# Fitting a nanobody to an Ltp-like helix-turn-helix domain

A surface that mixes methionines and tyrosines with charged side chains poses a double problem: a binder must cover the greasy patches without burying polar groups unpartnered. The site studied here was such a surface, on a putative host cell surface-exposed lipoprotein with an Ltp-like helix-turn-helix domain, from the Terrabacteria group. All structures and all verdicts on binding came from computation, not measurement.

Target sequence: METEVKEEDTIPREYKAALQKAASYAENMYMSKAAIYDQLVSEYGEGFPPEAAQYAIDNIEWNWKENALKKAQSYAETMSMSDSSIYEQLVSEHGEKFTPEEAQYAIDNLK

Starting nanobody: QVQLQESGGGLVQAGGSLRLSCAASGNIVRLDIMGWYRQAPGKEREFVAAITLLGNTNYADSVKGRFTISRDNAKNTVYLQMNSLKPEDTAVYYCASDQGIYWGQGTQVTVSS

Residues are numbered sequentially along each chain, not by an antibody scheme, and every change was made in the nanobody. At the start, its CDR1 reached from the target's Tyr25, Met29 and Gln39 across to Lys71 and Glu96. CDR2 lay over the target's Met79, Met81 and Gln89, while CDR3 made only light contact.

## Trial 1: Asn58→Lys and Gln99→Asp

Asn58 in CDR2 touched the target's Met79 and hydrogen-bonded to the Thr78 backbone, while Gln99 in CDR3 rested against the target's Ser74. Predicted affinity hardly moved, and the starting design stayed. Lys58 added a hydrogen bond to the target's Ser80, and Asp99 bonded to Ser74 and Thr78. Such bonds may merely have replaced bonds to water.

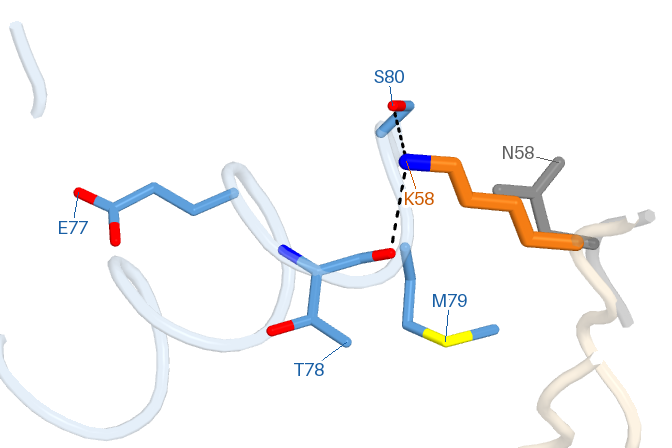
Asn58→Lys near the target's Thr78, Met79 and Ser80, with the old side chain gray, the new one orange and target residues blue. In every panel, a dashed line is a polar contact in that particular model; the text follows the consensus of the predictions, so the two can differ.

## Trial 2: Gly26→Tyr and Asp32→Asn

In CDR1, Gly26 grazed the target's Tyr44, and Asp32 formed a salt bridge with the target's Lys71 while sitting near the like-charged Glu96. The variant ranked level with the start and was not kept. Tyr26 found no real partner. Asn32 gave up the salt bridge but hydrogen-bonded to Glu96, perhaps an even trade.

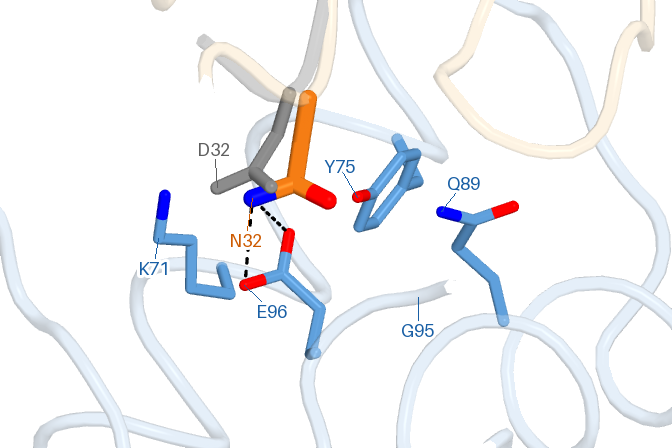
Asp32→Asn beside the target's Lys71 and Glu96.

## Trial 3: Asn56→Tyr and Asn58→Lys

Asn56 in CDR2 touched only the target's Met81, and Asn58 lay by the target's Thr78 and Met79. Predicted affinity was higher, making this the best design so far. Tyr56 stretched across the target's Met81, Ser85 and Gln89 and hydrogen-bonded to Glu88, while Lys58 again reached Ser80. The ring's wider coverage plausibly helped, though neither change was made alone.

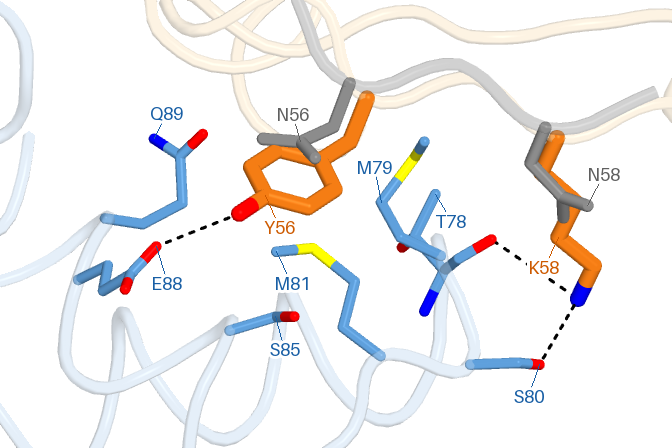
Asn56→Tyr and Asn58→Lys along the target's Met79, Ser80, Met81, Ser85 and Glu88.

## Trial 4: Leu54→Phe and Tyr56→Leu

Leu54 in CDR2 nestled among the target's Glu88, Gln89, Ser92 and His94, next to Tyr56 and its bond to Glu88. The pair ranked far lower and was discarded. The complex could not be modelled reliably, so there were no contacts to explain the drop.

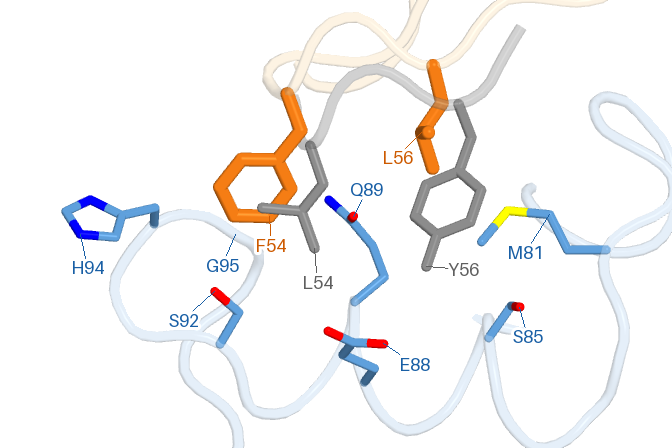
Leu54→Phe and Tyr56→Leu with the target's Met81, Glu88, Gln89 and His94.

## Trial 5: Leu53→Gly

Leu53 in CDR2 leaned on the target's Gly95. Removing its side chain left predicted affinity about the same, and the change was not adopted. Gly53 only skimmed the target's Gln89 and His94, suggesting that the leucine had contributed little.

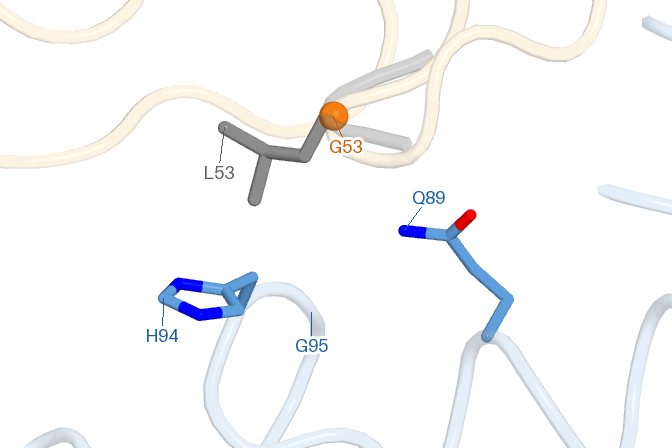
Leu53→Gly near the target's Gln89, His94 and Gly95.

## Trial 6: Tyr56→Lys

Tyr56 covered the target's Met81, Ser85 and Gln89 and bonded to Glu88. With lysine the design ranked lower, so tyrosine stayed. Lys56 retained only the Met81 contact and made no salt bridge to Glu88. A flexible chain apparently could not replace the broad ring.

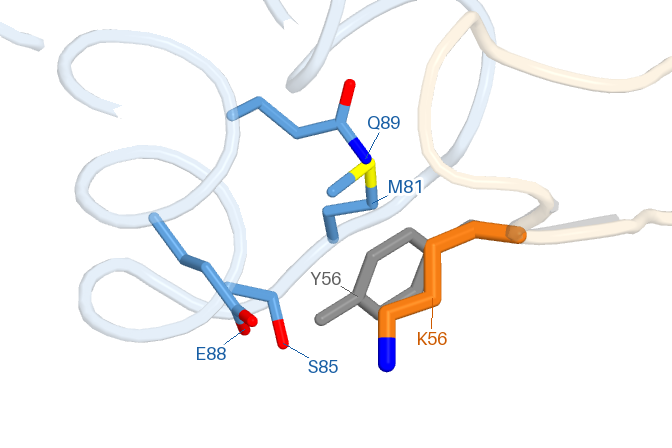
Tyr56→Lys beside the target's Met81, Ser85, Glu88 and Gln89.

## Trial 7: Ile33→Val and Ala50→Gln

Ile33 in CDR1 fitted against the target's Ser74, Tyr75, Thr78 and Met79, and Ala50 in CDR2 also met Met79. Predicted affinity was far lower, and both changes were dropped. Val33 reached only Tyr75, while Gln50 set a polar amide against the methionine. Either could have spoiled this largely hydrophobic patch.

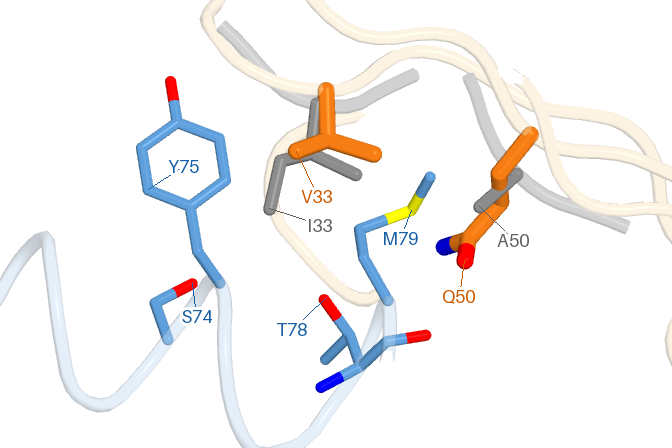
Ile33→Val and Ala50→Gln at the target's Tyr75, Thr78 and Met79.

## Trial 8: Asp32→Thr and Tyr56→Phe

Asp32 paired with the target's Lys71 near Glu96, and Tyr56 bonded to the target's Glu88. The ranking was essentially unchanged, so the trial 3 design remained. Thr32 hydrogen-bonded to both Lys71 and Glu96, whereas Phe56 touched only the target's Met81. A gain at one position may have masked a loss at the other.

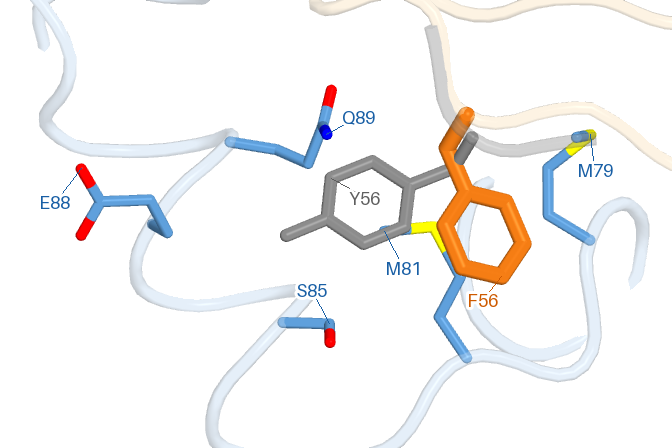
Tyr56→Phe near the target's Met81, Ser85 and Glu88.

## Trial 9: Asp32→Glu

Asp32 sat between the target's oppositely charged Lys71 and Glu96. Lengthening it lowered predicted affinity, and the change was rejected. Glu32 kept the salt bridge but now lay against Glu96, probably sharpening the repulsion. The binder's Asn27 also lost its hydrogen bond to the target's Glu46.

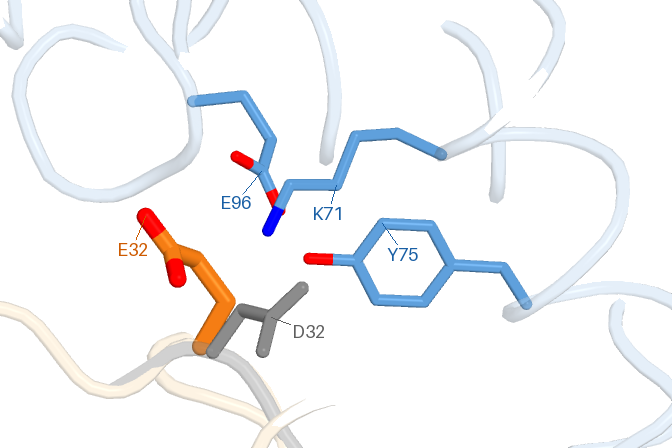
Asp32→Glu with the target's Lys71, Tyr75 and Glu96.

## Trial 10: Leu53→Arg

Leu53 contacted only the target's Gly95. The arginine variant ranked higher and became the best design so far. Arg53 hydrogen-bonded to the backbone of the target's His94. Since glycine had matched leucine, the gain probably came from this added polar contact, perhaps helped by positive charge near an acidic loop.

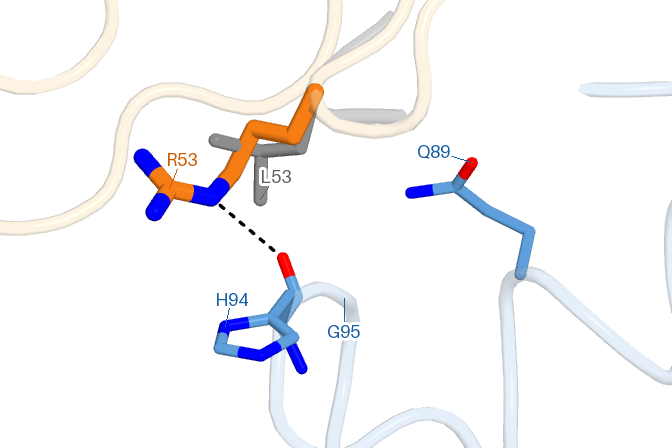
Leu53→Arg beside the target's His94 and Gly95.

## Trial 11: Ile28→Tyr and Tyr56→Phe

Ile28 in CDR1 rested on the target's Tyr25 and Met29, while Tyr56 bonded to the target's Glu88. Predicted affinity came out lower, and neither change was retained. Tyr28 spread to the target's Met31 and Gln39, but the binder's Val29 lost its snug fit against Gln39. Phe56 stayed in place without the hydrogen bond. Crowding in CDR1, the missing hydroxyl or both could have been responsible.

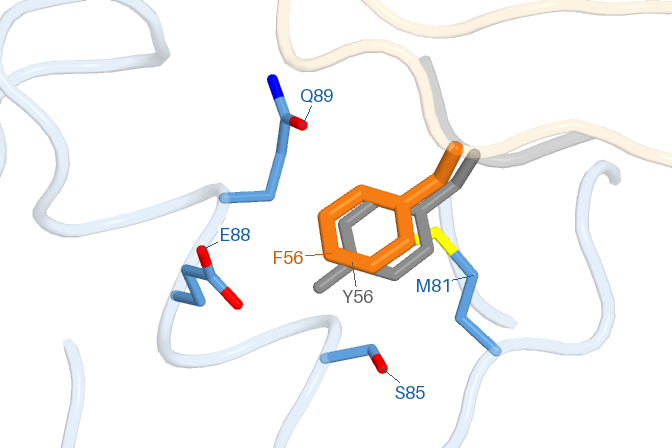
Tyr56→Phe against the target's Met81, Ser85 and Glu88.

## Trial 12: Arg30→Asn and Tyr56→Ile

Arg30 in CDR1 formed a salt bridge with the target's Asp38, and Tyr56 spanned the target's Met81, Ser85 and Glu88. This variant ranked far lower and was set aside. Asn30 made only glancing contacts, and Ile56 held only Met81. Losing polar anchors in both loops likely explained the fall.

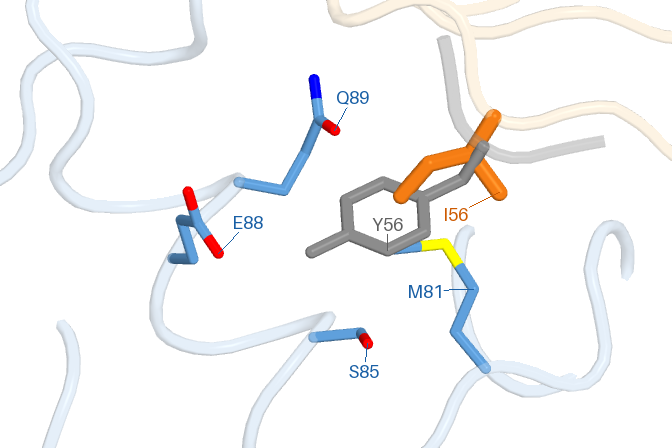
Tyr56→Ile near the target's Met81, Ser85 and Glu88.

## Trial 13: Ile28→Leu and Leu54→Gly

Ile28 touched the target's Tyr25 and Met29, and Leu54 sat among the target's Glu88, Gln89, Ser92 and His94. Lower predicted affinity ruled the pair out. Leu28 moved from Met29 toward the target's Ser24, and the binder's Asn27 lost its backbone bond to the target's Gln39. Gly54 offered only a backbone bond to Gln89. The binder seemed to have slipped from its seat.

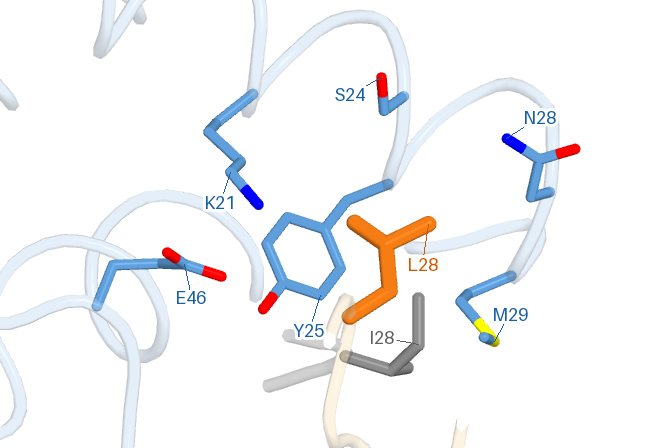
Ile28→Leu near the target's Ser24, Tyr25 and Met29, with the old binder overlaid on the new pose.

## Trial 14: Val29→Ile and Asp32→Ser

Val29 in CDR1 touched the target's Gln39 and Tyr44 and bonded to Gln39 through its backbone. Asp32 still lay between the target's Lys71 and Glu96. Predicted affinity was far higher, and this became the best design so far. Ile29 kept the old contacts and extended to the target's Asp38 and Ser42. Ser32 hydrogen-bonded to both Lys71 and Glu96, since a hydroxyl can both accept and donate. Fuller packing and relief of repulsion probably helped, but their shares could not be separated.

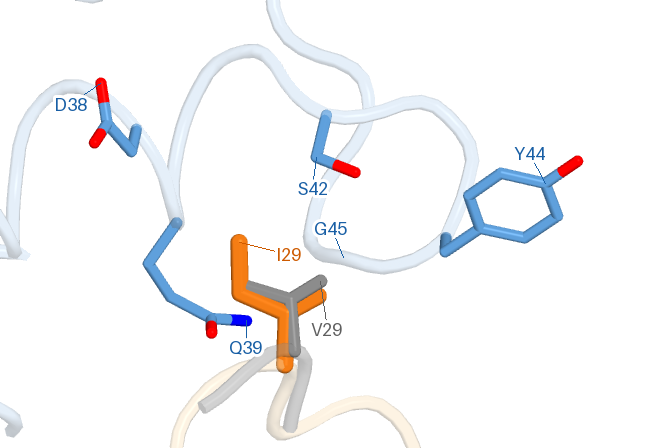
Val29→Ile among the target's Asp38, Gln39, Ser42 and Tyr44.

## Trial 15: Ile29→Ala and Ser32→Ala

Ile29 filled the space by the target's Asp38, Gln39, Ser42 and Tyr44, while Ser32 linked the target's Lys71 and Glu96. With both trimmed, the design ranked far lower, so they were retained. Ala29 kept its backbone bond but shifted toward the target's Tyr25 and Met29, and Ala32 had no hydroxyl to offer. This supported the importance of the pair without distinguishing between them.

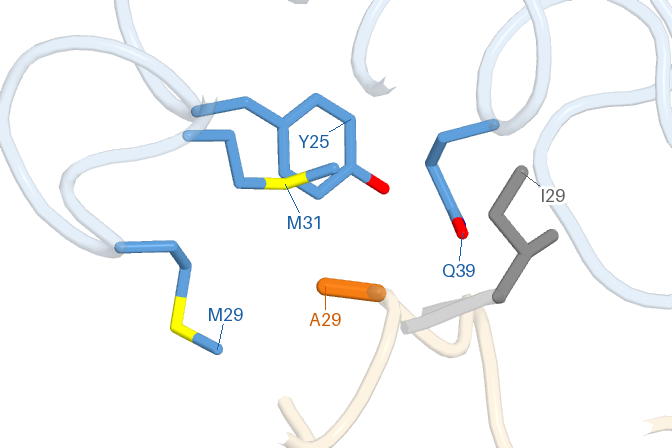
Ile29→Ala near the target's Tyr25, Met29 and Gln39, with the old binder overlaid on the new pose.

## Trial 16: Ile28→Val and Leu54→Gln

Ile28 lay on the target's Tyr25 and Met29, and Leu54 contacted the target's Glu88, Gln89, Ser92 and His94. Predicted affinity fell, and the variant was dropped. Val28 lost Tyr25. Gln54 hydrogen-bonded to Gln89 and Ser92 but covered less surface, and the binder's Tyr56 lost its bond to Glu88. The new bonds apparently did not repay these losses.

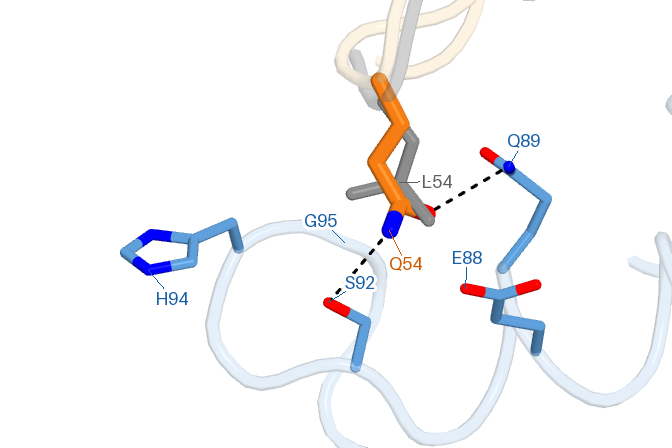
Leu54→Gln beside the target's Glu88, Gln89, Ser92 and His94.

## Trial 17: Leu54→Ile and Tyr102→Leu

Leu54 occupied its niche by the target's Gln89 and His94, while Tyr102 in CDR3 only brushed the target's Met29. The variant ranked about equal and was not carried forward. Ile54 preserved the leucine's contacts except the target's Ser92, and Leu102 made no lasting contact. A similar aliphatic side chain seemed sufficient at 54, and Tyr102 seemed dispensable.

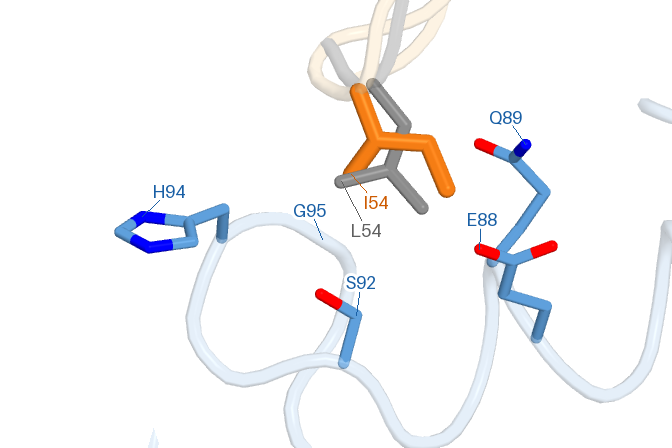
Leu54→Ile among the target's Glu88, Gln89, Ser92 and His94.

## The resulting design

The best design overall came from trial 14 and carried Val29→Ile, Asp32→Ser, Leu53→Arg, Asn56→Tyr and Asn58→Lys. Its interface was modelled with confidence, and its predicted affinity was far higher than that of the start.

Final nanobody: QVQLQESGGGLVQAGGSLRLSCAASGNIIRLSIMGWYRQAPGKEREFVAAITRLGYTKYADSVKGRFTISRDNAKNTVYLQMNSLKPEDTAVYYCASDQGIYWGQGTQVTVSS

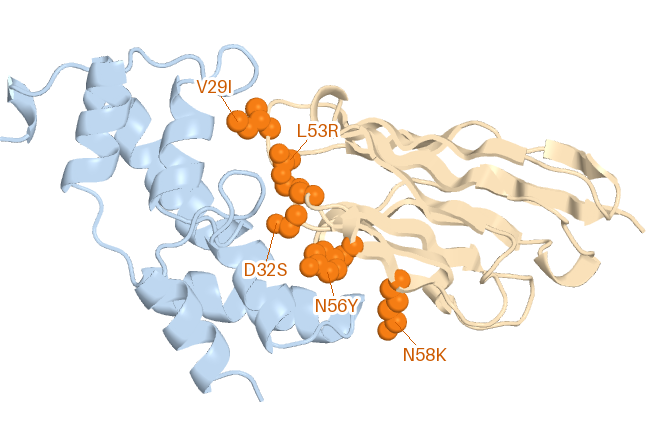
The whole final complex, with the target pale blue, the binder pale orange and side chains that differ from the start as orange spheres.

## What this target wants from a binder

The predictions favored an interface carried by CDR1 and CDR2, though paired changes left many individual roles inferred. In CDR1, they favored isoleucine at 28 against the target's Tyr25 and Met29, at 29 against Gln39 and Tyr44, and at 33 against Tyr75 and Met79. They also favored arginine at 30 for the target's Asp38, and a small, uncharged hydroxyl side chain at 32 between Lys71 and Glu96.

In CDR2, the preferred pattern was a small residue at 50, arginine at 53 for the target's His94 backbone, leucine or isoleucine at 54, and tyrosine at 56 to cover Met81 and bond to Glu88. Lysine at 58 was compatible but had no clear benefit of its own.

The predictions argued against glutamate at 32, nonaromatic replacements for Tyr56, and shrinking the hydrophobic side chains at 28, 29, 33 and 54. Extra hydrogen bonds did not reliably raise predicted affinity, and the designs that ranked higher added theirs while preserving close packing.